# A helical minibinder on the β-sheet of a Streptomyces YceI family protein

The binder covered a stretch of β-sheet on a YceI family protein from Streptomyces. Valine, leucine, isoleucine and alanine side chains formed a nonpolar patch there, bordered by glutamates and many arginines. All structures and outcomes described here were computed, and no statement about binding rests on an experiment.

Target sequence: MTTKALPAAALPPPPPPAGPDWLPRPGAYTAAPDRCIVELTGRIGPLVTLRRRLVAADASLTVTPEPEHCALSLELTGRPLHGARFTFVSTAIASEDHGSRLTAAGDLALRDGPPTPAVLALRVVERTDDELLVLGVLRLPYRPLHRATGLTLPRTRPADRVRLLVAAEFTCPA

Starting binder, 68 residues: MDEEVRRAFRIFARLVKRGEDDLDILSAAFYLLYDDFKDEYRRKFGDRRPNRDTIREFRRDLRRELDR

The two are predicted to dock like this:
């Protein structure tokens, strides 16, 4: 007598334990201007030659159950930009380490210039069910930045030395 | 001011525990809230690349300074 295998009625085995989930509940998150610190930095080798605090006129993060469908946008202004507005709008987000490490590919627009591809590297460092604190770094293209703001750096490799540093606390309205 | 430094310290410690060694990311935690973090790291460790051991040592030293 051959015993026919019974249909599998058991639930699939649980996945291995994972680290904490760093993304909060899905929703529309914003960071108020006083909860978002953005700084433009520039260097020549080890020498910091530029440090300017910017204002986040708008900072929005849409959190979805699937991290790759999240969307991020920033609108930056401030005296160092001389009336220009810088905008970053993500087009794709990659998630690693259970959402604590995000990479946002997107389009950077500087005042009157055409959109330029840019990558915002992000880390989620604190979160609750409806809040998260995010750190970010974005490398800026030199020529569009110079054209938009008049920012001048030494002629050797200035693009490798200009970054936006971001610290933003996003909250989801009730 | 002490609360801003304490918050930056907690964020820094969390990044170190997760193995973060990108100085620009670490600088965002401290430089935006505490401008001299990156220079202070290099004063203690020179040009050595950050790793879990140097960052944990730096965290310990910074905590000791905050507790004085």
């Amino acid at each position: 007598m051959t015993t026919k295998a019974l249909p599998a009625a058991a639930l699939p085995p649980p996945p291995p334990p994972a680290g904490p989930d760093w993304l909060p509940r899905p929703g529309a998150y914003t960071a108020a201007p006083d909860r978002c610190i953005v700084e433009l930095t520039g260097r020549i080798g080890p020498l910091v030659t530029l440090r300017r605090r910017l204002v986040a006129a708008d900072a929005s993060l849409t959190v979805t159950p699937e991290p790759e469908h999240c969307a991020l946008s920033l609108e930056l202004t401030g005296r160092p930009l001389h009336g220009a507005r810088f905008t970053f709008v993500s087009t794709a987000i990659a998630s690693e380490d259970h959402g604590s490490r995000l990479t946002a590919a997107g389009d950077l627009a500087l005042r009157d210039g055409p959109p330029t591809p840019a990558v915002l590297a992000l880390r989620v460092v604190e979160r609750t069910d409806d809040e998260l604190l995010v750190l970010g770094v974005l490398r800026l293209p030199y020529r569009p930045l110079h054209r938009a703001t008049g920012l001048t750096l030494p002629r050797t490799r200035p693009a490798d030395r200009v970054r936006l540093l971001v610290a933003a606390e996003f909250t989801c309205p009730a | 001011m002490d609360e801003e430094v304490r918050r930056a310290f907690r964020i820094f410690a969390r990044l170190v525990k997760r193995g973060e060694d990108d100085l620009d990311i670490l600088s965002a935690a401290f430089y935006l809230l505490y401008d001299d973090f990156k220079d202070e790291y290099r004063r203690k460790f020179g040009d050595r690349r950050p790793n879990r051991d140097t960052i944990r040592e730096f965290r310990r030293d910074l905590r000791r300074e905050l507790d004085r």

On the binder's first helix, Ile11 and Leu15 rested on target Val125, while Arg14 paired with target Glu126. The second helix laid Ile25, Ala28 and Leu32 across the sheet, and Glu20 in the connecting loop met target Arg123. Each candidate was made from the incumbent, the best design up to that point.

## Where the two helices met the sheet

The first candidate combined R10F and A28G. Binder Arg10 had only grazed target Glu126, and Ala28 had sat on target Leu165. The calculation disfavored the pair and gave no reliable pose. Glycine may have cost both packing and helix stability, but its effect could not be separated from that of the phenylalanine.

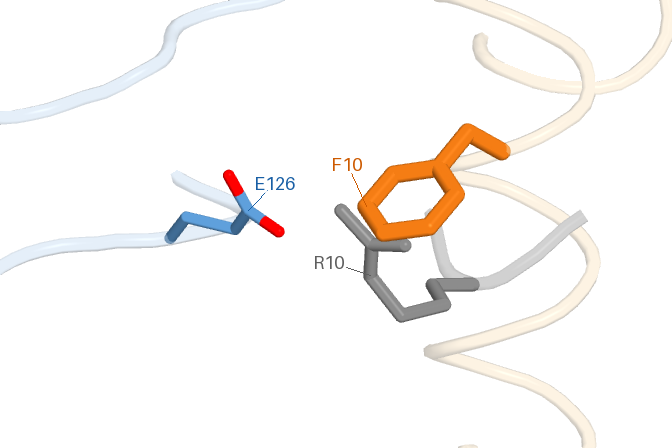
R10F beside target Glu126, with the candidate overlaid on the earlier pose, the old side chain gray, the new one orange and the target blue. In every panel, a dashed line is a polar contact in that particular model; the text goes by what most predictions agree on, which may be fewer bonds.

Next came R14Y, E20R, Y31H and L32I. Binder Arg14 and Glu20 had formed salt bridges with target Glu126 and Arg123, Tyr31 had leaned on target Arg51, and Leu32 had nestled around target Ile37 and Leu165. This set was disfavored, and the binder could not be placed with confidence. Removing complementary charges and putting an arginine near target Arg123 were plausible liabilities.

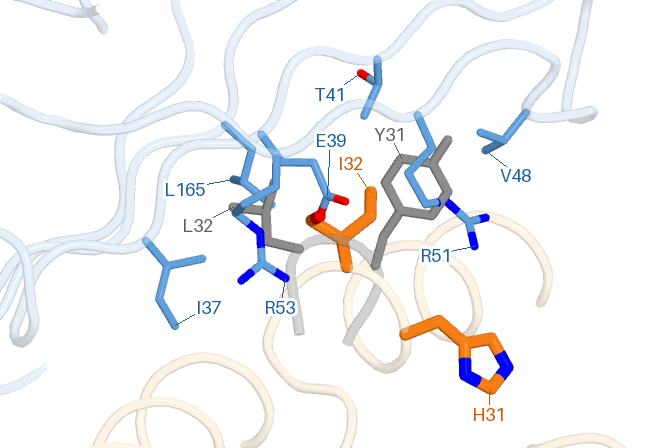
L32I and Y31H among target Ile37, Glu39, Arg51 and Leu165.

L15T and R18Y altered the end of the first helix, where Leu15 had touched target Val125 and Arg18 had hydrogen-bonded to the backbone of target Val124. The calculation favored the incumbent over this candidate, whose pose was uncertain. Threonine offers less nonpolar surface than leucine, and tyrosine might not have reproduced the backbone bond.

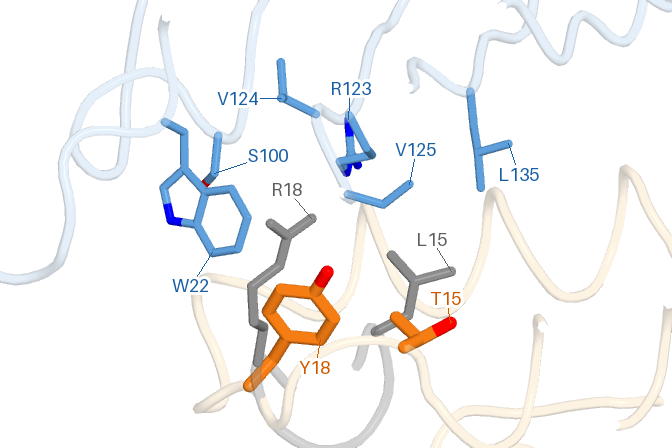
R18Y and L15T overlaid on the earlier pose, near target Arg123, Val124 and Val125.

## The second helix and the connecting loop

Y31L, on its own, replaced the binder tyrosine that lay against target Arg51. The calculation had no real preference, so the starting design stayed. In a shifted pose, Leu31 reached target Ile37, Glu39 and Leu165, while binder Leu32 lost touch with that glutamate. One set of contacts had apparently been traded for a comparable one.

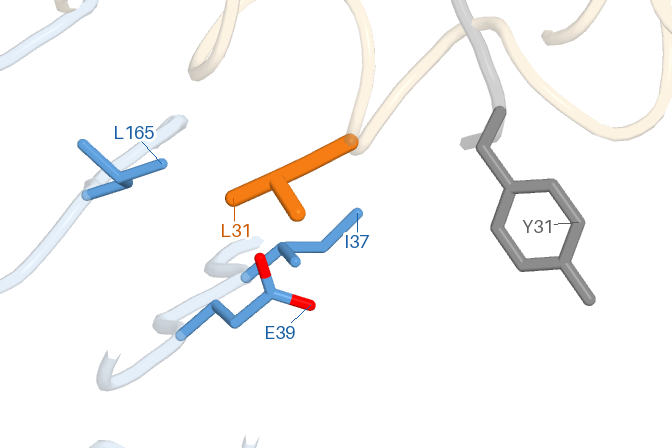
Y31L with target Ile37, Glu39 and Leu165, the old binder overlaid on the new pose.

Another candidate carried D24Q, I25W, A29I and Y31E. Binder Asp24 had paired with target Arg163, Ile25 had lain on target Arg123 and Val137, Ala29 had brushed target Leu135, and Tyr31 had met target Arg51. The combination was disfavored by the calculation. No dependable pose emerged, so crowding by the larger residues at 25 and 29 remained a conjecture.

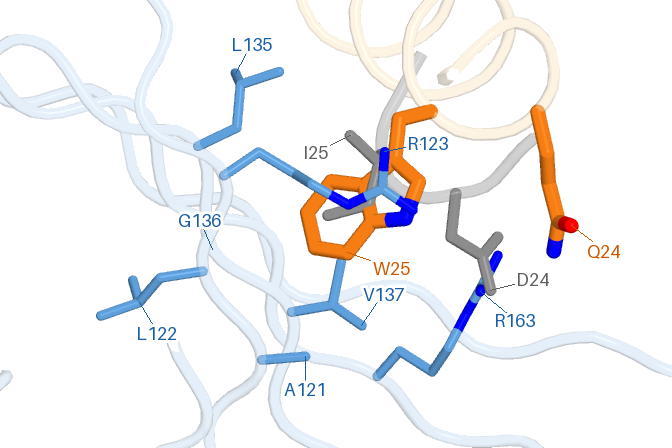
I25W and D24Q near target Arg123, Leu135, Val137 and Arg163.

A28Y put an aromatic ring where the binder's methyl group had contacted target Leu165. This single change was disfavored and left no trustworthy pose. The helix probably ran too close to the sheet here to accommodate a tyrosine.

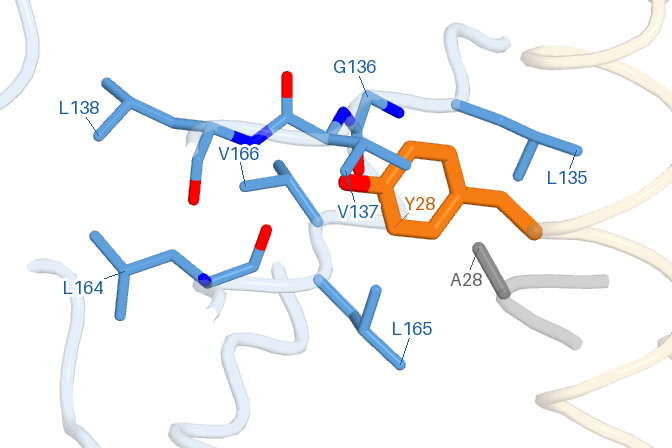
A28Y overlaid on the earlier pose, with target Leu135, Val137 and Leu165.

With E20F and Y31F, phenylalanines replaced the binder's partners for target Arg123 and Arg51. The calculation disfavored the result and could not settle on a placement. Since position 31 had tolerated leucine, which also lacks a hydroxyl, the loss of the Glu20 salt bridge was the likelier cause, though it was not tested alone.

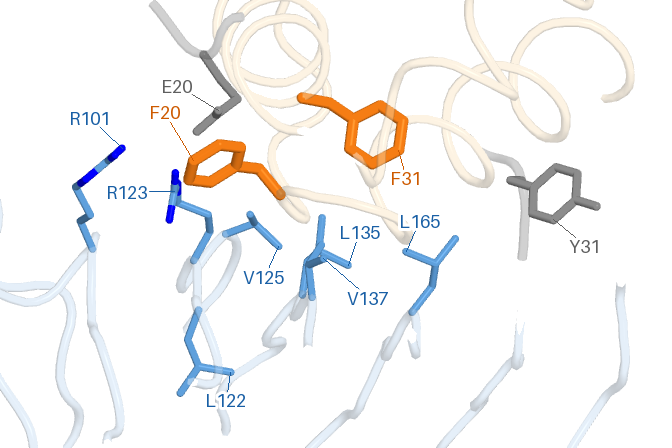
Y31F and E20F overlaid on the earlier pose, with target Arg101, Arg123 and Leu165.

## The face of the first helix

R7F and A8L lay near the binder's amino terminus. Arg7 had paired with target Glu169 while sitting close to the like charge of target Arg35, and Ala8 had made no lasting contact. The calculation strongly favored this candidate, and it became the incumbent.

The pose shifted, with Phe7 settling among target Arg35, Ile37, Leu133, Ala167, Ala168 and Glu169, and Leu8 joining it on Ile37. Binder Glu3 and Glu4 gained salt bridges to target Arg35 and Arg53, respectively, while binder Asp24 and Leu32 gave up some packing. Together, the changes probably buried more nonpolar surface and relieved a repulsion.

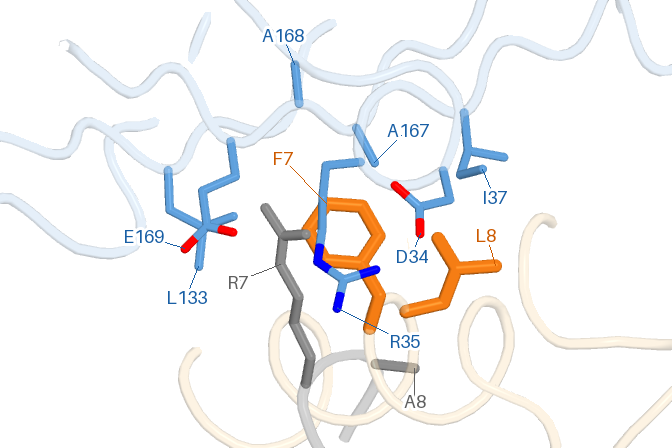
R7F and A8L with target Arg35, Ile37, Leu133 and Glu169, the old binder overlaid on the new pose.

On that background, L15H and D35N replaced the leucine on target Val125 and the aspartate paired with target Arg51. They were heavily disfavored, with no credible pose. A polar ring may have suited the valine poorly, although the asparagine's share of the effect was unknown.

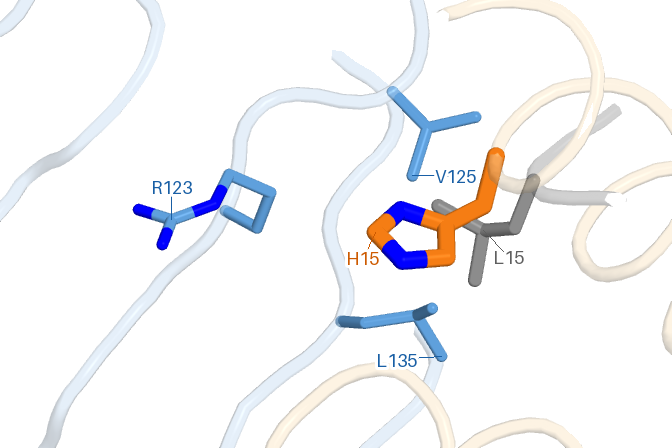
L15H beside target Arg123, Val125 and Leu135.

## The loops and the arginine-rich border

E20D shortened the binder side chain that reached target Arg123, and L32E put a carboxylate where leucine had touched target Glu39 and Leu165. The incumbent was favored by a wide margin. The candidate had no reliable pose to inspect, but an acid between a glutamate and a leucine would be expected to suffer both repulsion and poor solvation.

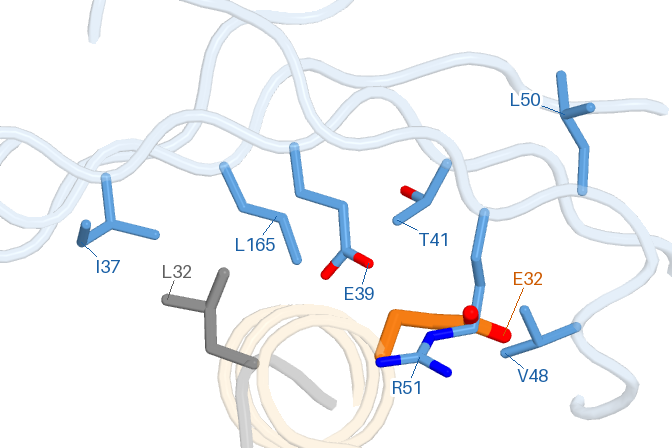
L32E overlaid on the earlier pose, near target Ile37, Glu39 and Leu165.

R48L changed a binder loop residue that had no persistent contact with the target. The calculation was essentially indifferent, and the change was not kept. The leucine also stayed clear of the target, which likely explained the tie.

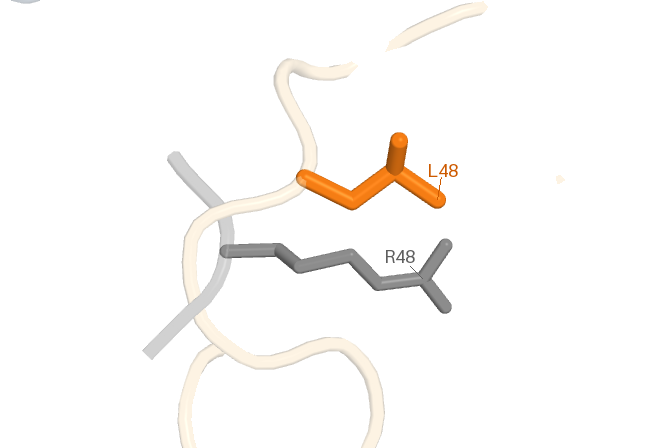
R48L with the old binder overlaid on the new pose and no target residue near enough to draw.

D24E, S27D, Y31D and P50S arrived together. In the incumbent, Asp24 only skimmed target Arg139, Tyr31 lay on target Val48 and made a backbone hydrogen bond to target Arg51, and Ser27 and Pro50 had no steady partners. The calculation favored the candidate, and all four changes were carried forward.

Glu24 now rested on target Val137 and bridged to target Arg139 and Arg163. Asp31 paired with target Arg43, which Asp27 just reached, while Ser50 remained unengaged. Binder Asp36 also picked up target Arg53. A better charge match to the arginines was the likely gain, though no single change could claim it.

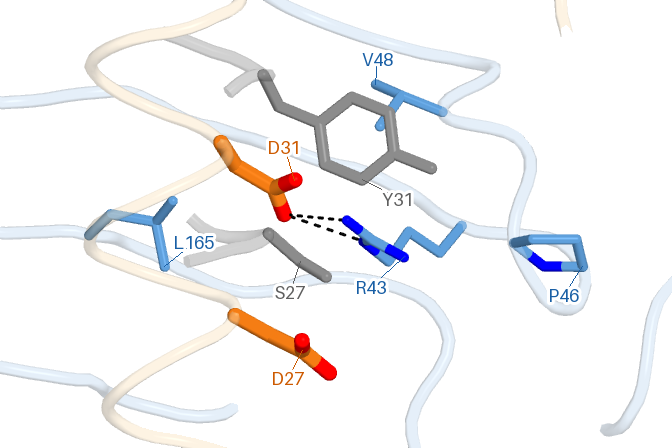
Y31D and S27D near target Arg43, Val48 and Leu165.

The following candidate bore F9Y, R10V, L32A and F37W. Binder Arg10 had paired with target Glu126, Leu32 had contacted target Glu39 and Leu165, and neither phenylalanine had engaged the target. It was strongly disfavored by the calculation. Tyr9, Val10 and Trp37 made no stable contacts, and Ala32 kept only target Leu165, which binder Ala28 lost. The missing salt bridge and thinner packing could both have mattered, as could effects within the binder's own fold.

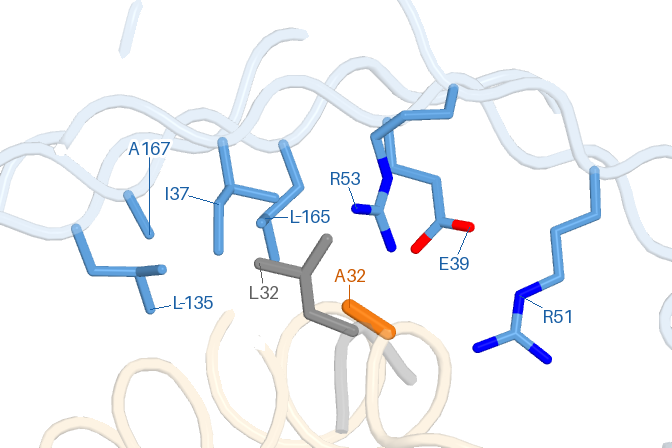
L32A among target Ile37, Glu39, Arg53 and Leu165.

## Along the second helix toward target Arg51

E24D, D31Y, D35F and E40Y shortened one binder acid and made three others aromatic. Glu24 had bridged target Arg139 and Arg163, Asp31 had held target Arg43, Asp35 had held target Arg51, and Glu40 had no regular partner. The calculation found little to choose between the designs, so the incumbent remained.

Asp24 kept only target Arg139, Tyr31 hydrogen-bonded to target Arg43, Phe35 lay on target Val48 and Arg51, and Tyr40 stayed free. Neighboring acids may have compensated, since binder Asp27 gained salt bridges to target Arg43 and Arg163, and binder Asp39 to target Arg51.

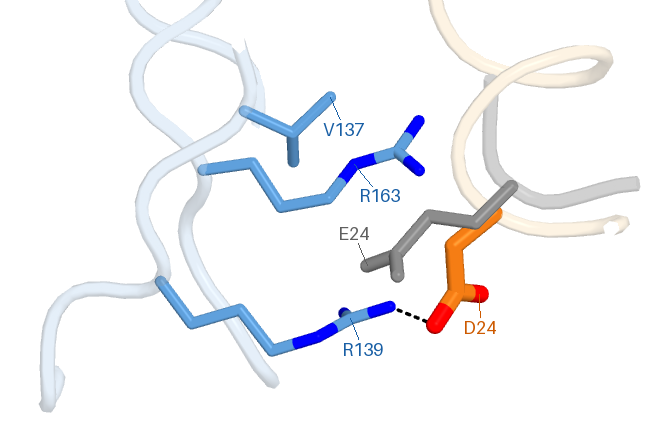
E24D with target Val137, Arg139 and Arg163.

D35G removed a binder side chain that had paired with target Arg51 while lying against the like-charged target Glu39. This change was favored by the calculation and kept. Gly35 scarcely touched target Arg51, but binder Asp36 and Asp39 both took up salt bridges to it. Removing the side chain may have let these neighbors engage better. Relief of repulsion was at best a partial explanation, because Asp36 now approached target Glu39, and earlier candidates that neutralized position 35 alongside other changes had brought no gain.

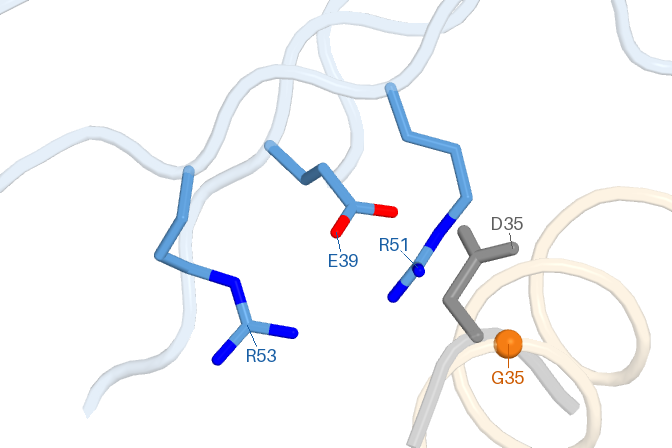
D35G beside target Glu39, Arg51 and Arg53.

## The interface as a whole

That candidate was the best overall. It carried R7F, A8L, D24E, S27D, Y31D, D35G and P50S, had a confidently predicted interface, and was strongly favored over the start.

Final binder: MDEEVRFLFRIFARLVKRGEDDLEILDAAFDLLYGDFKDEYRRKFGDRRSNRDTIREFRRDLRRELDR

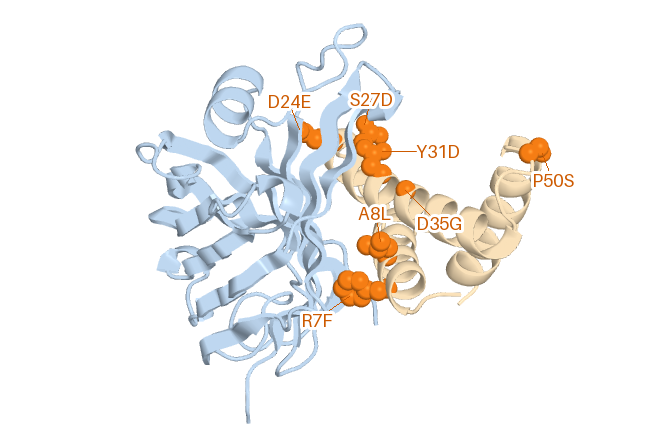
The final complex, with the target pale blue, the binder pale orange and the side chains that differ from the start as orange spheres.

The predictions favored nonpolar coverage of the sheet, above all the binder's Phe7 and Leu8 together around target Ile37. Binder Ile11, Leu15, Ile25 and Leu32 continued that surface, with a small alanine at 28. At the border they favored complementary charge: binder arginines at 10 and 14 by target Glu126, and binder acids at 20, 24, 27, 31, 36 and 39 facing target arginines. Binder Arg18 supplied a hydrogen bond to the target backbone, position 31 accepted varied side chains, and glycine was preferred to aspartate at 35.

The predictions argued most directly against tyrosine at binder position 28. On the less certain evidence of combined changes, they also disfavored polar residues at 15, an acid or a much smaller residue at 32, and replacement of Glu20.